A protein surface made of short strands and loops poses a mixed chemical problem: a binder must satisfy exposed backbone groups and accommodate charged side chains, while repaying the cost of displacing water from both. The site studied here, on a head-closure protein from an unclassified member of the Caudoviricetes, was of this kind, with an acidic stretch lying near several arginines.

The target sequence was: MASIAKAAFDRAAKNINRVLGDSFTYTRYSDDSETPDIMITINRNKKVNDNFGNLIGYRNEASILKADLTDRPDPRDTFVNAEGQRWRVGEVTIENISKWYVDVQEV

The starting binder was a nanobody: QVQLQESGGGLVQPGGSLRLSCAASGFEFDLFSMNWVRQAPGEGREWVSSIRQNGTKKYYADSVKGRFTIARDNVKNTLYLLMDSLKSDDTAVYYCARTLRGFRGSLESLDSWGQGTQVTVSS

Predicted starting complex, target first:
């Protein structure tokens, strides 16, 4: 039986992501499979600071619900929306109980 | 700038074979599905075949299934169409095209096209 706390957290994370995200088709490079209609939120130009708080660069970060993408995102995976905006997945940067956070680059 | 250049067309007798190539540049080839589309004289464009990014999933129009094979070489950034058992109905200009988004068999899902290569099947 799934934890009540996990189920409640998953439901809340799903609601937030669906309000703030865009719909994409996700392609896994390893087997060419695709998963349509995944809501992905992209934080463009996120500041990257060193250990002393100095700005050293910018990156794009995507958040993806584990409920929508159960397996870990891998490099070379891609996702594309209806407008044709296509993104390449890099590394998972943060993972919590309900979401993957990955760096991404528009291609 | 996206560039797609087809080659390998020509005149061939019915039952013959041809191999088409499409050289790709100006984009990260292995991040896109690729397609072959053909246009017979006086007709609209017809989707022929698609191949996913790493080459393991391949799709064909019913009219070519079993006779044509799509393939890609992601090291050489080249798309191929091996055409066997050619018929007069296969006479067309063949185009290489890059997928804009994930619909197979839809011409509107394609955003970049080559100039085409002529295939003529005639006795």

Residues were numbered sequentially along each chain, not by an antibody scheme. All structures were predictions, and changes in binding were computed from them rather than measured. Each mutant was compared with the parent sequence, meaning the best design up to that point.

## Gln53 to Ile and Leu100 to Lys

The first mutant combined Gln53 to Ile with Leu100 to Lys, and was predicted to bind far more loosely than the parent sequence. In CDR2, Gln53 had rested against target Tyr29 and hydrogen-bonded to Thr78 and, through its backbone, Asp32. In CDR3, Leu100 had touched target Gly84 and made a backbone hydrogen bond to Arg86. Isoleucine cannot form side-chain hydrogen bonds, but without a reliable model of the complex, neither mutation could be singled out.

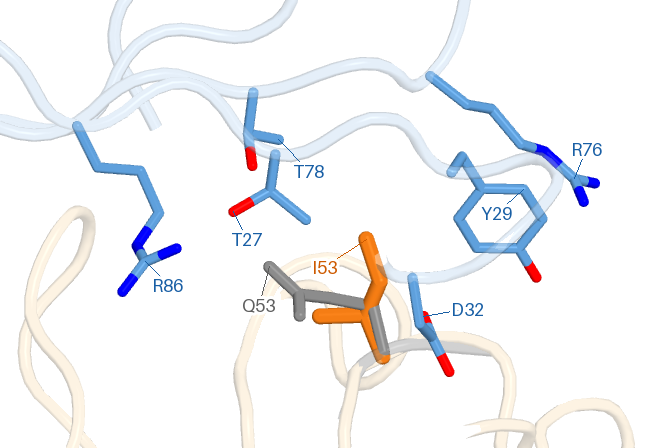
Gln53 to Ile laid onto the parent pose, with the old side chain gray, the new one orange, and target residues including Tyr29, Asp32 and Thr78 blue. Here and below, any dashes link polar atoms that lie close in one sampled model; the discussion ignores those that don't recur across predictions.

## Phe32 to His

Were the binder to take on Phe32 to His, the predicted result would be a large loss of binding. This CDR1 ring had lain against target Arg86, and the mutant could not be placed with confidence. The smaller, more polar imidazole was probably a poorer partner for arginine.

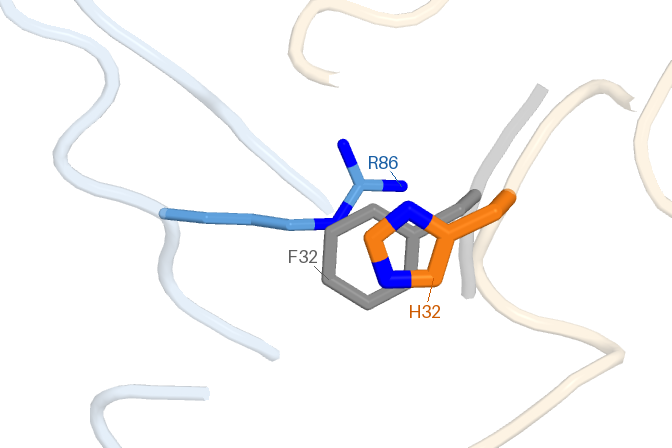
Phe32 to His beside target Arg86.

## Glu28 to Asp

Another CDR1 mutation, Glu28 to Asp, greatly weakened computed binding. Glu28 had formed a salt bridge with target Arg88. Aspartate keeps the charge but is one methylene shorter, although no dependable structure emerged to show whether reach was the difficulty.

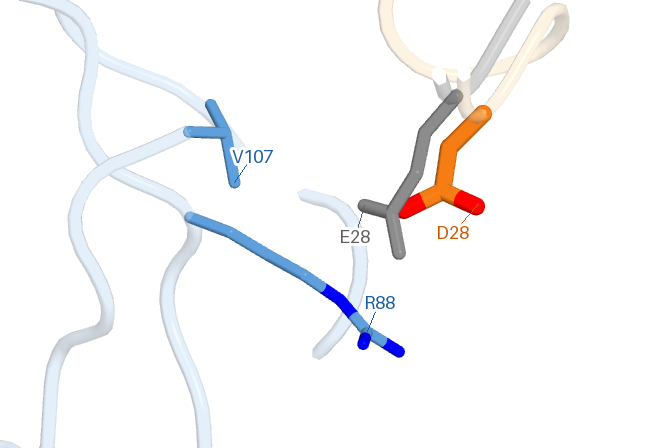
Glu28 to Asp with target Arg88 and Val107.

## Ser33 to Gly and Arg52 to Lys

Incorporating Ser33 to Gly and Arg52 to Lys raised the predicted affinity. In CDR2, lysine reproduced the arginine's contacts with the target: a hydrogen bond to Thr27, packing against Asp32 and Glu34, and a salt bridge to Glu34. Position 33, in CDR1, made no persistent contact before or after. The contacts therefore left the gain unexplained, and both mutations were carried forward.

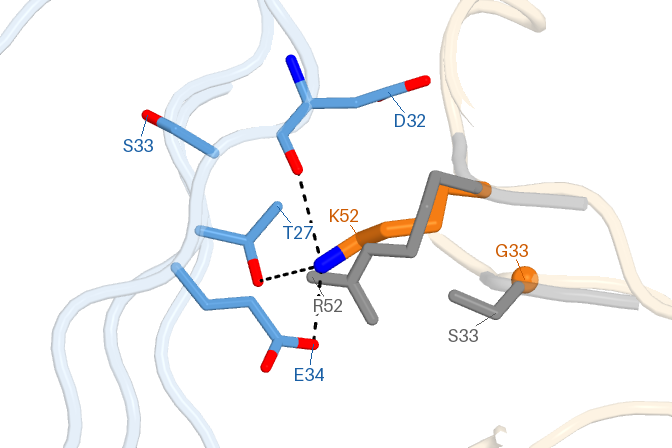
Arg52 to Lys and Ser33 to Gly with target Thr27, Asp32 and Glu34.

## Lys52 to Arg and Gln53 to Ala

Carrying Lys52 to Arg and Gln53 to Ala, the modelled complex appeared far less stable than that of the parent sequence. Its geometry was uncertain, but alanine lacks the amide with which Gln53 could bond to target Thr78. The returning arginine, now alongside binder Gly33, may also have contributed.

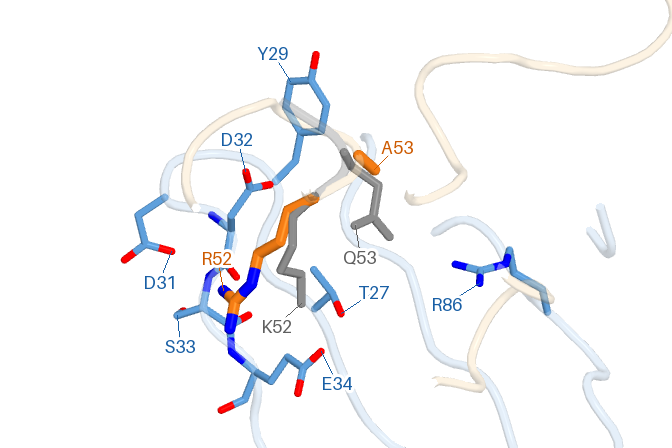
Lys52 to Arg and Gln53 to Ala laid onto the parent pose, near target Thr27, Tyr29, Asp32 and Glu34.

## Leu100 to Lys

The predicted affinity of the Leu100 to Lys mutant sank far below that of the parent sequence. No convincing bound arrangement was found. Replacing the leucine against target Gly84 would bring a positive charge near target Arg86, which this version of CDR3 may have been unable to accommodate.

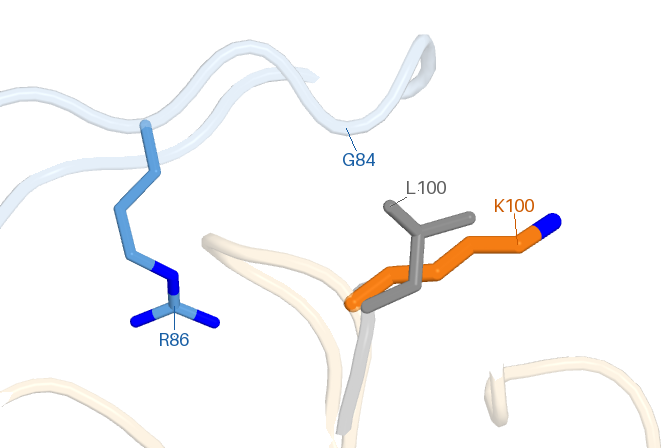
Leu100 to Lys laid onto the parent pose, with target Gly84 and Arg86.

## Arg101 to Ile and Phe103 to Arg

When Arg101 to Ile and Phe103 to Arg were evaluated, the mutant was predicted to bind about as tightly as the parent sequence, which was retained. Arg101 had packed against target Ala82 and hydrogen-bonded to its backbone, whereas isoleucine only grazed Asn81, Ala82 and Gly84. Neither residue at position 103 engaged the target consistently, and binder Leu31 lost contact with target Val107. These two CDR3 positions thus seemed to allow some variation.

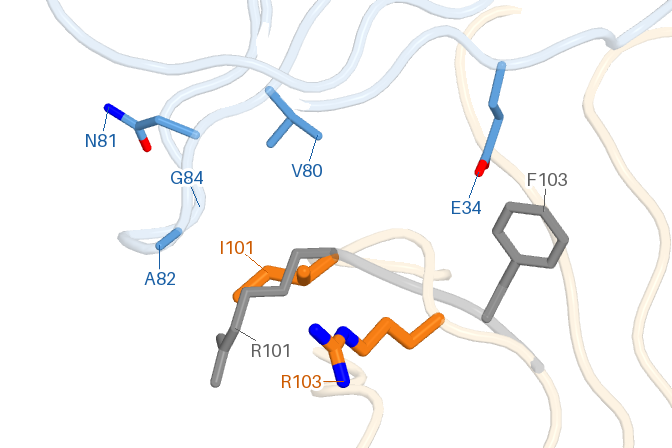
Arg101 to Ile and Phe103 to Arg with target Glu34, Asn81, Ala82 and Gly84.

## Lys52 to Arg and Arg101 to Trp

Adopting Lys52 to Arg and Arg101 to Trp would, by the computation, bring a severe loss of binding. The mutant had no well-defined position on the target. A bulky indole might fit poorly where Arg101 had met target Ala82, but its effect could not be separated from the reversion beside target Glu34.

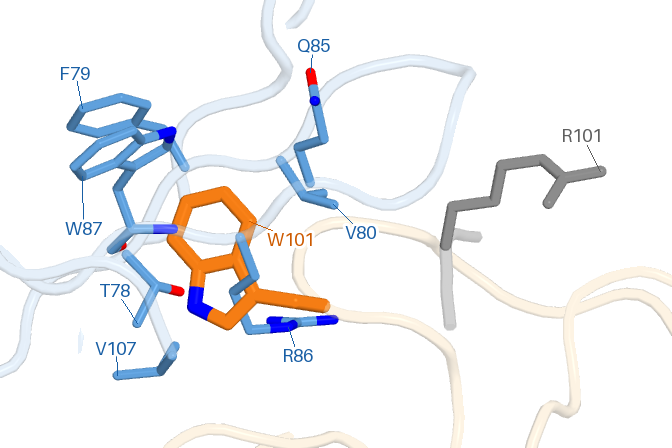
Arg101 to Trp laid onto the parent pose, with target residues including Val80, Gln85 and Arg86.

## Lys52 to Arg and Leu100 to Lys

Lys52 to Arg in CDR2, together with Leu100 to Lys in CDR3, sharply weakened predicted binding. The new contacts could not be assigned. Because Lys100 alone had been very damaging in the same parent sequence, the result said little about arginine at position 52.

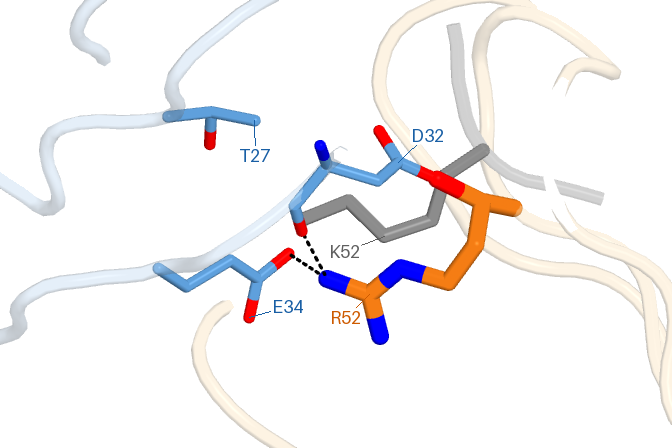
Lys52 to Arg with target Thr27, Asp32 and Glu34.

## Gly102 to Pro

Introducing Gly102 to Pro increased the computed affinity. Glycine had made no lasting contact, whereas proline settled against target Thr25 and Val80. Binder Thr99 regained a backbone hydrogen bond to target Arg86 seen in the starting design, while Leu31 lost its packing against target Arg76 and Arg104 its salt bridge with target Glu34. Proline plausibly helped both by covering a small nonpolar patch and by restricting CDR3, lowering the cost of ordering the loop. This mutant became the parent sequence.

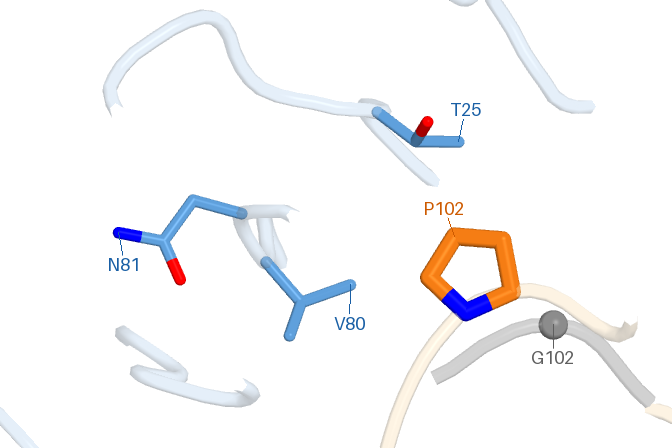
Gly102 to Pro with target Thr25, Val80 and Asn81.

## Asn54 to Ser

With Asn54 to Ser, the modelled complex appeared about as stable as before, and the mutation was not kept. Serine preserved this CDR2 position's contacts with target Tyr29 and its backbone bond to Asp32, and traded a hydrogen bond to the Ser30 backbone for another to Asp32. Binder Lys52 lost its bond to target Thr27. The changes apparently balanced.

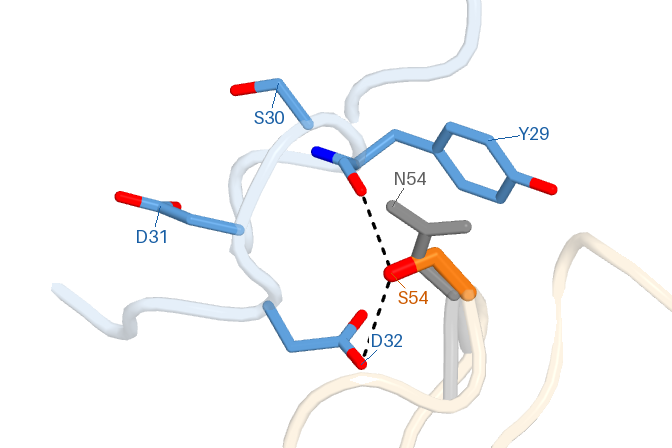
Asn54 to Ser with target Tyr29, Ser30, Asp31 and Asp32.

## Asn54 to Ser and Leu100 to Lys

The expected affinity of the mutant bearing Asn54 to Ser and Leu100 to Lys stayed roughly level with that of the parent sequence, which remained in place. Ser54 behaved as before, and Lys100 kept leucine's contacts with target Gly84 and Arg86. Hydrogen bonds from Lys52 to target Thr27 and from Arg101 to target Ala82 were lost. The earlier cost of Lys100 therefore depended on context. Pro102 may have steadied the loop enough to tolerate it, although a role for Ser54 was not excluded.

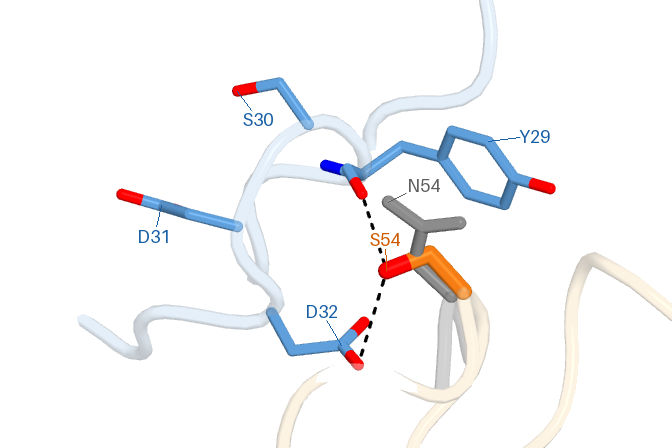
Asn54 to Ser in the double mutant, beside target Tyr29 through Asp32.

## Glu28 to His

Glu28 to His gave a binder predicted to hold the target about as tightly as the parent sequence, and was not adopted. The salt bridge to target Arg88 disappeared and histidine found no regular partner, while binder Leu31 regained contact with target Arg76. The bridge was evidently dispensable here, so its loss alone was a doubtful explanation for the earlier aspartate result.

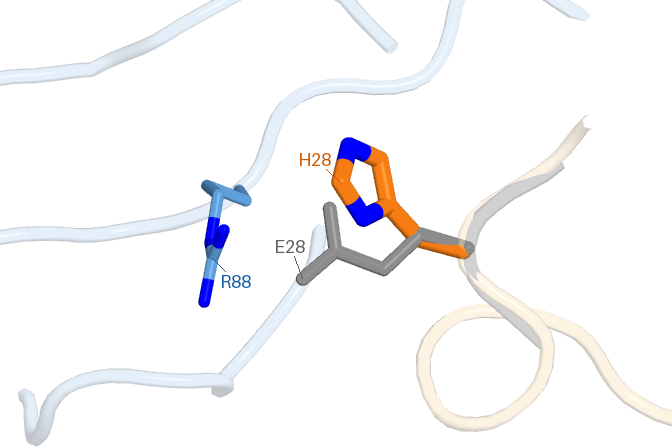
Glu28 to His beside target Arg88.

## Leu100 to Asp and Arg101 to Leu

Were CDR3 to acquire Leu100 to Asp and Arg101 to Leu, a large loss of binding would be expected. The original pair had contacted target Ala82, Gly84 and Arg86, but the mutant yielded no trustworthy structure. An acid near Arg86 might look attractive, yet the short aspartate is costly to strip of water. That cost, the change at position 101, or both could have been responsible.

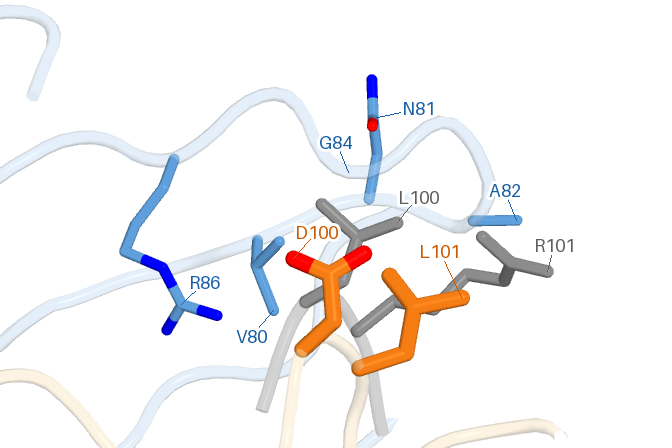
Leu100 to Asp and Arg101 to Leu with target Val80, Ala82, Gly84 and Arg86.

## Lys52 to Met and Thr56 to Ser

Two CDR2 mutations, Lys52 to Met and Thr56 to Ser, strengthened predicted binding and were carried forward. Methionine still lay against target Asp32 and Glu34, but gave up the salt bridge to Glu34 and the hydrogen bond to Thr27. Serine kept threonine's hydrogen bonds to target Asp31 and Asp32. Methionine may have supplied similar packing without the penalty for partly burying a charge, although neither mutation was tested alone.

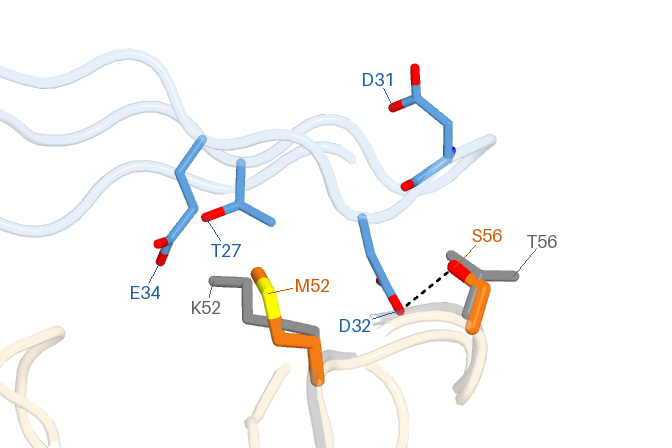
Lys52 to Met and Thr56 to Ser with target Thr27, Asp31, Asp32 and Glu34.

## Glu28 to Ala and Lys57 to Thr

Incorporating Glu28 to Ala and Lys57 to Thr reduced the predicted affinity. Alanine abandoned the salt bridge to target Arg88, while threonine in CDR2 maintained lysine's packing and backbone bond to target Asp32. Binder Asp30 also lost contact with target Tyr29, and Ser56 its bond to the backbone of target Asp31. Since His28 had been tolerated, these secondary losses may have mattered as much as the bridge.

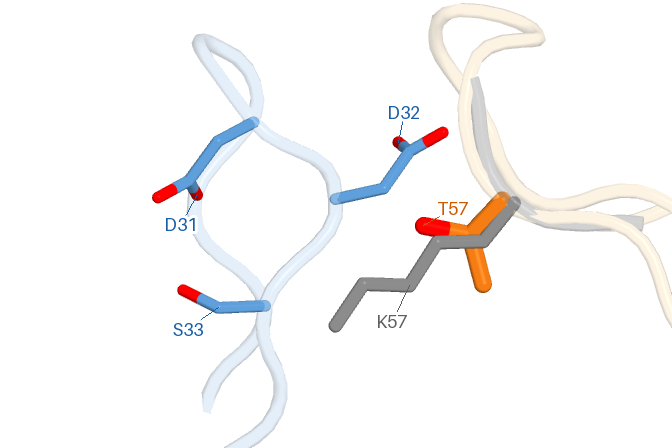
Lys57 to Thr with target Asp31, Asp32 and Ser33.

## Requirements of the site

The best design carried Ser33 to Gly, Arg52 to Met, Thr56 to Ser and Gly102 to Pro, and was predicted to bind far better than the starting nanobody, through a confidently modelled interface.

Its sequence was: QVQLQESGGGLVQPGGSLRLSCAASGFEFDLFGMNWVRQAPGEGREWVSSIMQNGSKKYYADSVKGRFTIARDNVKNTLYLLMDSLKSDDTAVYYCARTLRPFRGSLESLDSWGQGTQVTVSS

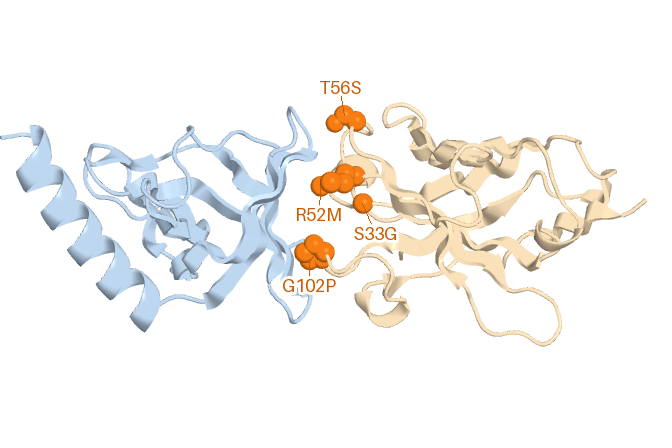
The whole final complex, with the target pale blue, the binder pale orange, and side chains that differ from the start as orange spheres.

The predictions favored a binder whose CDR2 residues 53 to 57 hydrogen-bonded to target Asp32, largely through their backbone, with glutamine at position 53 and small polar side chains at 54 and 56. Uncharged methionine served at position 52, in company with Gly33 and Ser56, despite its acidic surroundings. In CDR1, Leu31 and Phe32 supplied nonpolar packing against target Arg88 and Arg86, while Asp30 and Glu28 paired with target Arg76 and Arg88. In CDR3, leucine was the most dependable residue at position 100, and Pro102, against target Thr25 and Val80, gave the only gain traceable to a single mutation.

The predictions disfavored histidine at binder position 32, aspartate at 28, and charge at 100 in loops lacking Pro102. Replacing Gln53, restoring Arg52, or placing tryptophan or leucine at 101 also accompanied large losses, though only in double mutants. Overall, they favored preserving the backbone hydrogen bonds and adding compact nonpolar packing over matching every charge on the target.